Scientist: The target is a polymerase nucleotidyl transferase domain-containing protein from Thermoproteota: MEIIKRRKRELRKRVELARGFLQSIYGYLSPMTAIIIGSTARGDFNQWSDIDLVIISDRFPENPIDRFRMVELKILPGIEPIPLRTADLMRLVEKKAPVLEDMVEGIFLVDDLGIRRVLLDRTKKRILDQNSRQ

The starting minibinder is: MRSARARRLRRFGDGPRGALRDLRTKLYLYGEMFPDFVRNGSSLEEFASSSFGRRFLRTVDDYIALR

Structure prediction before any mutation:
Amino acid sequence: MEIIKRRKRELRKRVELARGFLQSIYGYLSPMTAIIIGSTARGDFNQWSDIDLVIISDRFPENPIDRFRMVELKILPGIEPIPLRTADLMRLVEKKAPVLEDMVEGIFLVDDLGIRRVLLDRTKKRILDQNSRQ
Amino acid sequence: MRSARARRLRRFGDGPRGALRDLRTKLYLYGEMFPDFVRNGSSLEEFASSSFGRRFLRTVDDYIALR
């Protein structure tokens, strides 16, 4: 179907754009984990949707203003970077934040930190604990 | 409907539900950074003019408009 092929091409372009951005920052932010989340990851994006890209690295400074300064000259149009440190992620895990589900369902482009397994264990545990009946 | 942004988000059938989910997700993630910003003693003027501040404020505005 031509519509399905066009959607797959558009998704591939979005993933390639995110990979290009990551290539430009990997050298000074590795080790890192990078995850596409949101509408791009679900496949329900439109042409105006941002590409929401979570970037987790302890090479980021504490102050988020400075985190954005490290990457802002490299941001490609349409990329929405979300620069986290591992402590930010751990606080979200501690709170059992709903966003963890979006991350585990995301597209992992890089996972030097092994974050996918951590999220799967925590999300699987939540689902099992909340599984009451159908 | 509330705003031109909301109308644009619905143009491809990606209804308010998906947009609100994405905005809520970004609010959680930007909000998690905010205590680190406060601890570092930056001014409100520096926040408002920064990429972090502009993105955070835009996300708040969009969420309020759509919720």
């Amino acid at each position: 179907m031509e519509i399905i092929k066009r959607r797959k091409r558009e998704l591939r372009k979005r993933v390639e754009l995110a990979r290009g951005f990551l290539q430009s920052i990997y050298g000074y932010l590795s080790p890192m984990t990078a995850i596409i989340i949101g509408s791009t990851a679900r496949g329900d994006f439109n042409q105006w949707s941002d590409i929401d890209l979570v970037i987790i690295s302890d090479r980021f400074p504490e102050n988020p203003i400075d985190r954005f300064r490290m990457v802002e000259l490299k941001i490609l149009p349409g990329i929405e970077p979300i620069p986290l440190r591992t402590a930010d992620l751990m606080r979200l895990v501690e709170k059992k934040a709903p966003v963890l589900e979006d991350m585990v369902e995301g597209i992992f482009l890089v996972d030097d930190l092994g974050i996918r397994r951590v999220l799967l264990d925590r999300t699987k545990k939540r689902i099992l604990d909340q599984n009451s009946r159908q | 409907m509330r705003s031109a942004r909301a109308r644009r988000l619905r143009r491809f059938g990606d209804g308010p539900r998906g947009a609100l989910r994405d905005l809520r997700t970004k609010l959680y993630l930007y909000g998690e950074m905010f205590p680190d910003f406060v601890r570092n003693g930056s001014s409100l003027e520096e926040f408002a003019s920064s990429s972090f501040g502009r993105r955070f404020l835009r996300t708040v505005d969009d969420y309020i408009a759509l919720r």

Colleague: Every structure and every effect on binding here is a computational prediction, not a measurement.

Scientist: Round 1 makes E32Q+S50E in the binder. E32 forms salt bridges with target R91 and K95, and S50 touches target I65.

Colleague: Predicted affinity is about the same, so the starting design remains the baseline. Q32 loses those bridges, while E50 gains one to target R69. The effects may cancel.

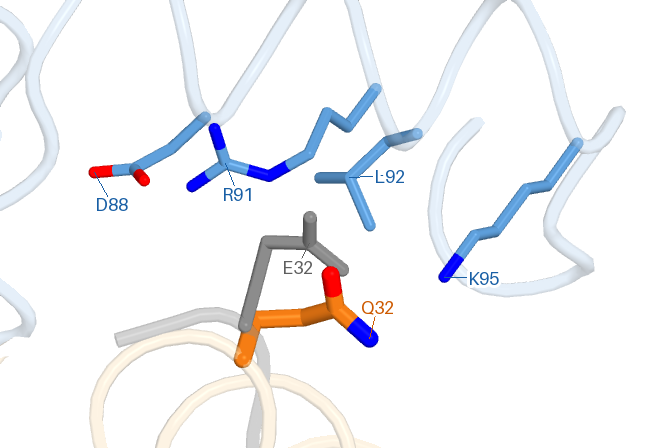
E32Q beside target D88, R91, L92 and K95, with the old side chain gray, the new orange and target residues blue. Throughout, dashed lines are the polar contacts of just the one model drawn; the description keeps to bonds found in a majority of the models.

Scientist: Round 2 is R8Y+R17E+D22S. Neither arginine has a steady contact, while D22 meets target G38 and S39 and pairs with target R42.

Colleague: Expected binding hardly changes, and nothing is kept. Y8 and E17 find no lasting partner. S22 hydrogen-bonds to target R42, perhaps standing in for the salt bridge.

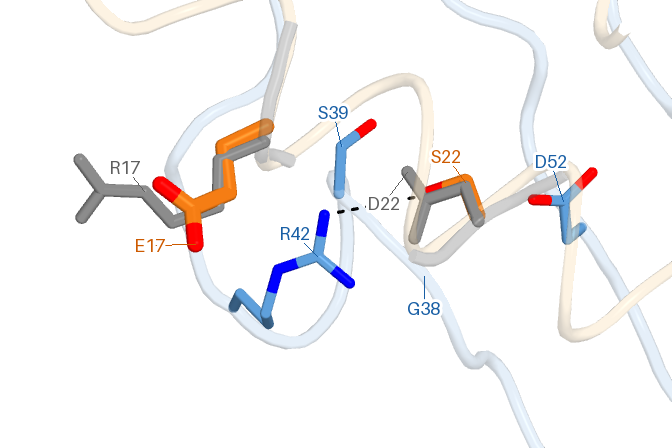
D22S and R17E, with target G38, S39, R42 and D52.

Scientist: What about D22Y+R39N? D22 pairs with target R42, and R39 with target E62.

Colleague: Predicted affinity is lower. Y22 hydrogen-bonds to target D52, but both salt bridges disappear, which probably outweighs that gain.

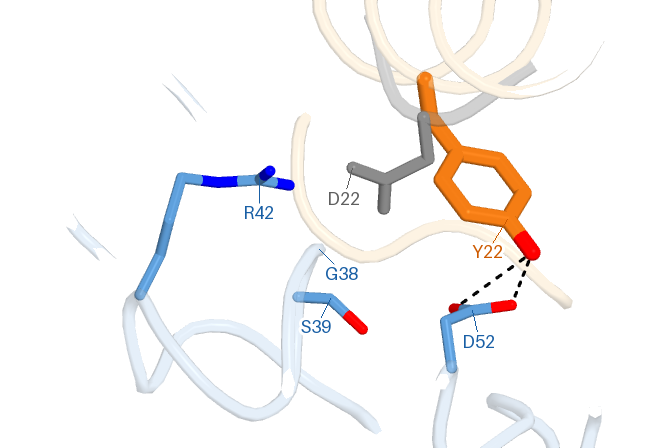
D22Y near target S39, R42 and D52.

Scientist: Round 4 brings G18A+T25N+F37M. G18 grazes target R42, T25 touches target V99 and hydrogen-bonds to D102, and F37 rests on target P64 and I65.

Colleague: This is expected to be a stronger binder, and it becomes the baseline. N25 and M37 keep the same partners, and A18 only brushes target R42 and D44, so contacts don't explain the gain. Alanine may steady the binder's second helix better than glycine, but no mutation is isolated.

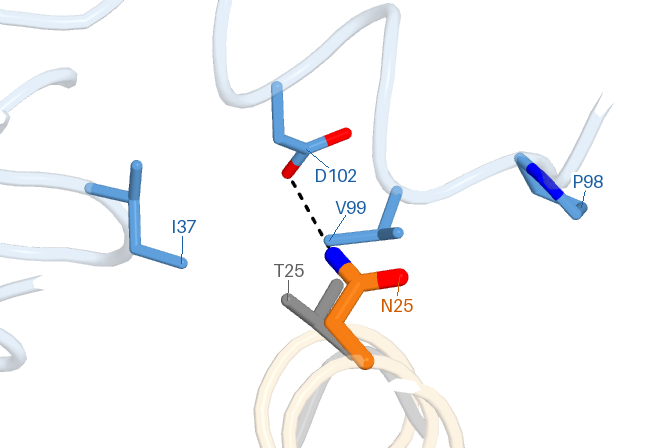
T25N beside target I37, P98, V99 and D102.

Scientist: Next is F12Y+S42N+S51R. F12 has no steady partner, S42 hydrogen-bonds to target N63, and S51 touches target F68.

Colleague: Predicted affinity holds level, so the baseline stands. Y12 grazes target N46, N42 adds target I65, and R51 adds target I75. Binder E46 loses its bridge to target R69, possibly offsetting these gains.

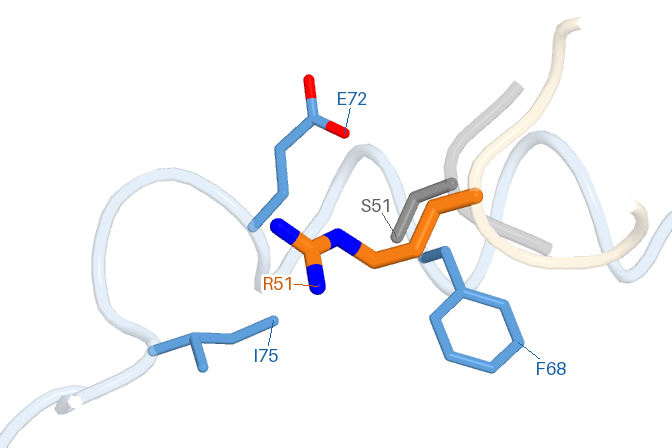
S51R with target F68, E72 and I75.

Scientist: Round 6 tries K26E+S51R. K26 lies against target I82 and pairs with target D52, while S51 touches target F68.

Colleague: Predicted affinity is higher, and both mutations join the baseline. R51 now also forms a salt bridge with target E80, and binder R11 and F12 gain backbone hydrogen bonds to the target's N46, S49 and D50. Oddly, E26 sits near the like-charged target D50 and D52. Its benefit, if any, may be indirect, since R51 lacks that bridge in round 5, where K26 pairs with target E80.

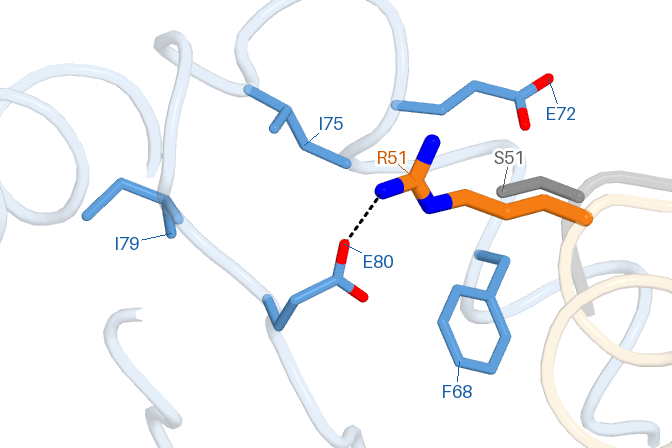
S51R among target F68, E72, I75, I79 and E80.

Scientist: How does E32R+R39W fare? E32 pairs with target R91 and K95, and R39 with target E62.

Colleague: It is expected to be a far weaker binder. Its placement is too uncertain to read contacts from, though an arginine facing target R91 and K95 would plausibly be repelled.

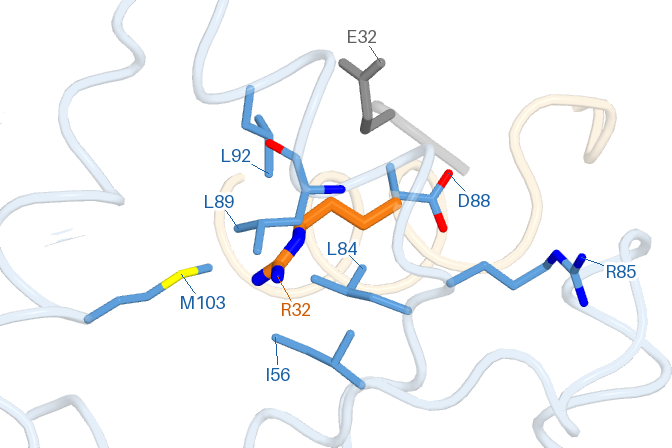
E32R, overlaid on the earlier design's pose, near target L84, R85, D88 and L92.

Scientist: Round 8 is E32M+D36E. Both old residues pair with target R91, while target K95 also meets E32 and target R67 meets D36.

Colleague: The predicted affinity comes out lower. M32 preserves the packing without the salt bridges, and E36 keeps target R91 but loses R67. Poorer pairing with this basic patch is the likely cause.

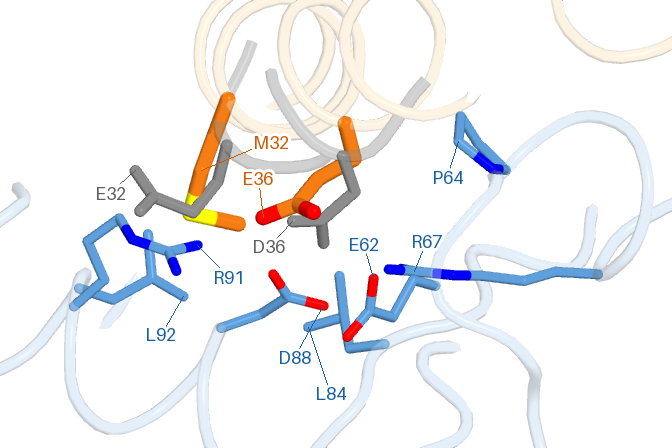
D36E and E32M facing target R67, D88, R91 and L92.

Scientist: And D14S+R24Q+D36E? D14's backbone hydrogen-bonds to target D44, R24 lies on target P98, and D36 bridges target R67 and R91.

Colleague: A weaker binder is expected. S14 still bonds to target D44, but Q24 only skims target P98, and E36 again misses target R67. That repeat suggests the shorter acid fits better, although D36E is never tried alone.

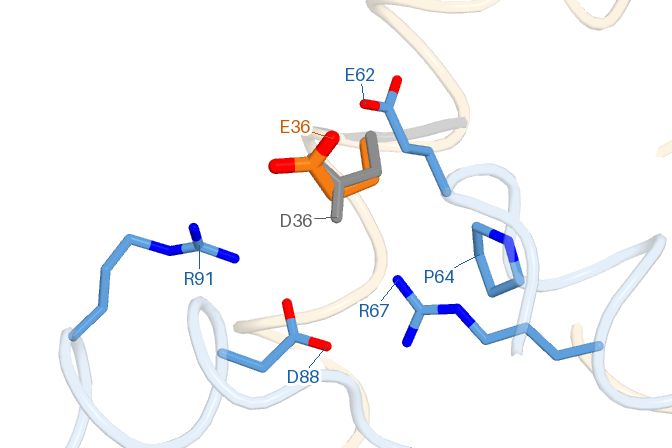
D36E beside target E62, R67, D88 and R91.

Scientist: Round 10 makes R55H+R58S in the fourth helix, where both arginines form salt bridges with target E80.

Colleague: Predicted affinity is much lower. H55 manages a hydrogen bond to target E80, and S58 has no lasting contact. Histidine is mostly neutral, so the lost positive charge probably matters.

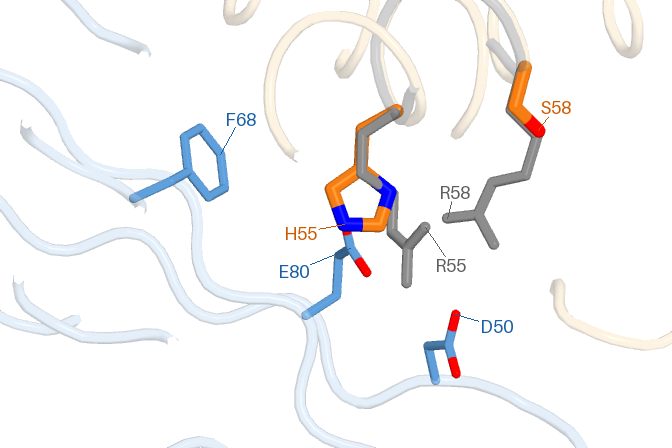
R55H and R58S with target D50, F68 and E80.

Scientist: Then N40H+E46R. N40 touches target N63, while E46 touches target I65 and pairs with target R69.

Colleague: That should be a weaker binder, by the prediction. H40 adds a hydrogen bond to target E62. R46 pairs with target D66 but sits near target R69, where repulsion may outweigh the new bonds.

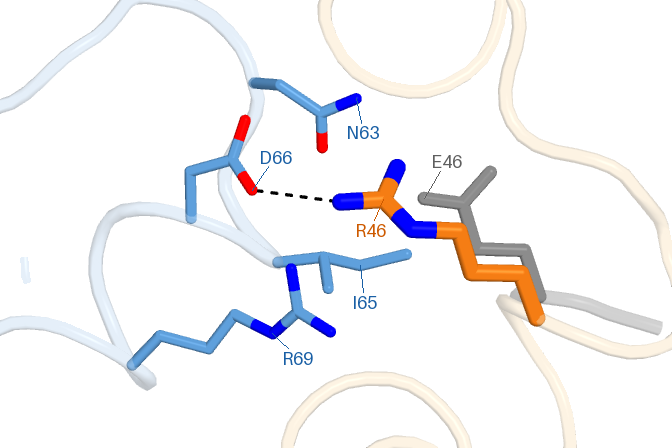
E46R near target N63, I65, D66 and R69.

Scientist: Round 12 combines R21Y+E46R+F52Y. R21 pairs with target D102 and E46 with target R69, and F52 nestles against target P64, I65 and F68.

Colleague: Here predicted affinity is far lower. Y21 trades its salt bridge for a hydrogen bond, and R46 again faces target R69. Y52 keeps its neighbors, though its hydroxyl may suit that nonpolar patch poorly. Any of the three could contribute.

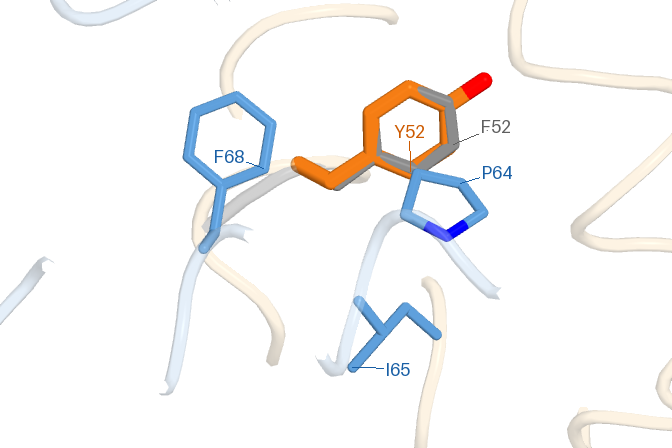
F52Y against target P64, I65 and F68.

Scientist: What of F12H+R21Y+N40Q? F12's backbone bonds to target N46 and S49, R21 pairs with target D102, and N40 touches target N63.

Colleague: The prediction is for lower affinity. Q40 gains a hydrogen bond to target E62, apparently too little to replace H12's lost backbone bonds and Y21's lost charge pairing.

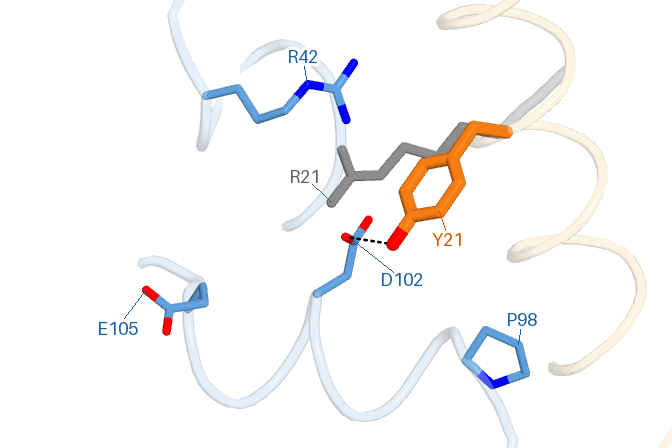
R21Y with target R42, P98, D102 and E105.

Scientist: Round 14 is N25M+N40D+R58Y. N25 hydrogen-bonds to target D102, N40 touches target N63, and R58 pairs with target E80.

Colleague: A much weaker binder is predicted, with no reliable pose. From chemistry alone, methionine cannot replace asparagine's hydrogen bond, tyrosine lacks arginine's charge, and D40 might repel target E62.

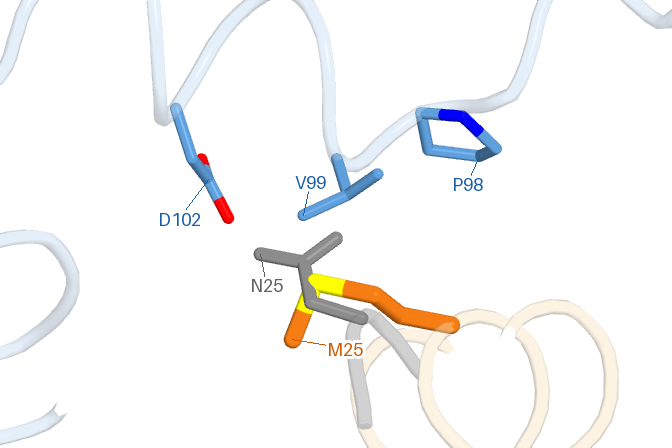
N25M with target P98, V99 and D102.

Scientist: How about D14Q+Y28D+D36N? D14's backbone bonds to target D44, Y28 covers target L92, A97 and P98, and D36 bridges target R67 and R91.

Colleague: Predicted affinity is lower than the baseline's. Q14 merely touches target D44, D28 hydrogen-bonds to the backbone of target V99, and N36 bonds to target D88. These probably cannot replace the ring's packing and the salt bridges.

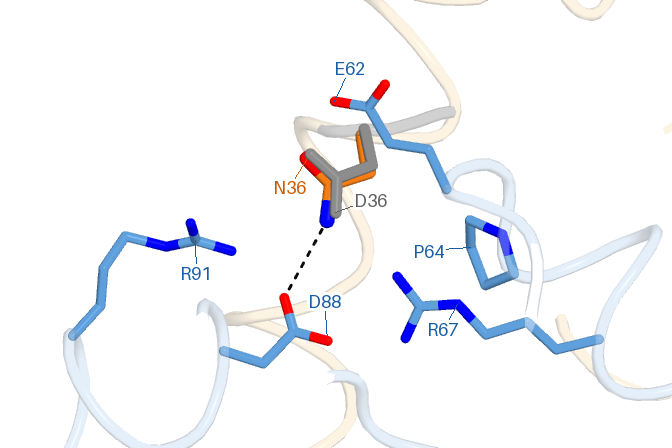
D36N among target E62, R67, D88 and R91.

Scientist: Round 16 tries E32K+R55K+R58M. E32 pairs with target R91 and K95, and both binder arginines with target E80.

Colleague: It is expected to bind far more weakly. K55 keeps its bridge, M58 loses contact, and K32 only grazes target K95. As in round 7, a positive charge at binder position 32 is a suspect, but so is losing R58.

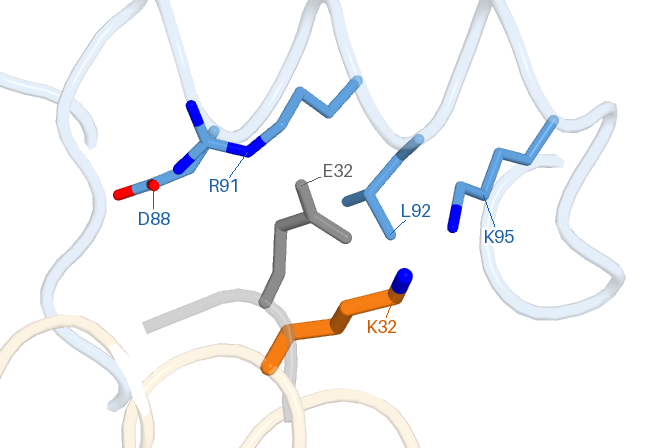
E32K beside target D88, R91, L92 and K95.

Scientist: Next comes L29V+N40Y. L29 sits against target I82, L84 and V99, and N40 against target N63.

Colleague: Affinity is predicted to be lower. The shorter V29 no longer reaches target L84, likely loosening the hydrophobic fit. Y40 bonds to target E62, but every replacement of N40 accompanies a loss, so it may share the blame.

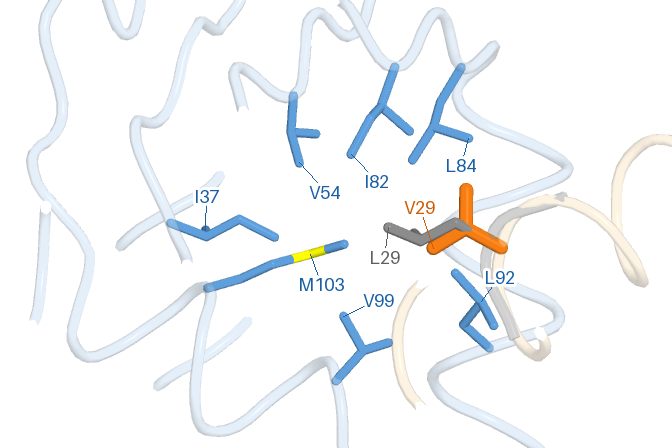
L29V among target I82, L84, V99 and M103.

Scientist: Round 18 is F12H+D22I. F12's backbone bonds to target N46 and S49, and D22 pairs with target R42.

Colleague: Predicted affinity is sharply lower. H12 bonds instead to the backbone of target D44 and F45, binder R10 and R11 lose backbone bonds, and I22 scarcely reaches target R42. Both the shifted loop and the missing polar partner may count.

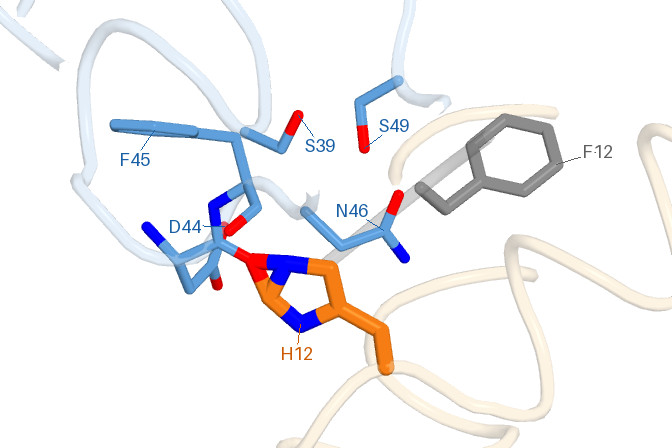
F12H, with the old binder overlaid on the new pose, near target D44, F45, N46 and S49.

Scientist: Which design comes out best?

Colleague: The round 6 baseline, carrying G18A+T25N+K26E+F37M+S51R, is expected to be a far stronger binder than the start: MRSARARRLRRFGDGPRAALRDLRNELYLYGEMFPDMVRNGSSLEEFASSRFGRRFLRTVDDYIALR

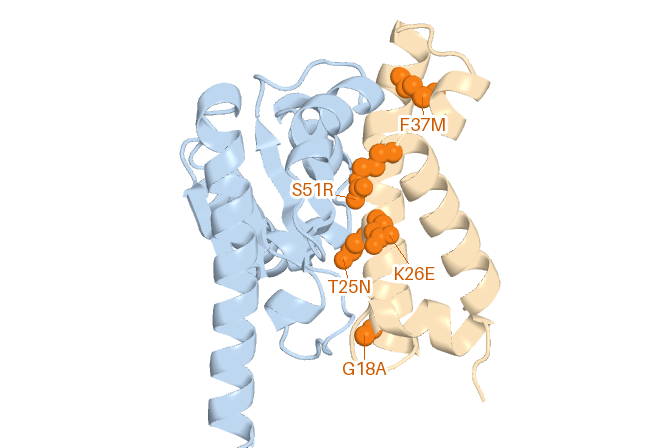
The final complex, with the target pale blue, the binder pale orange and the side chains that differ from the start as orange spheres.

Scientist: So what does this target want from a binder?

Colleague: Mutations come in groups here, so individual roles are inferred. The predictions favor nonpolar packing: binder Y28 and a full-length L29 over target L84, L92, P98 and V99, and binder M33, M37 and F52 over target P64, I65 and F68.

Around that, they favor matched charges. Binder arginines at 51, 55 and 58 surround target E80, R21 pairs with target D102, E46 with target R69, and a short acid at 36 with target R67 and R91. Small polar side chains suit binder position 22, facing target R42, and 25, facing target D102. Binder residues 10 to 14 supply backbone hydrogen bonds to the target loop from D44 to D50.

They disfavor positive charge at binder position 32 or 46, bulky or nonpolar residues at 22, and removing the arginines around target E80. A new hydrogen bond seldom appears to make up for a lost salt bridge or lost packing.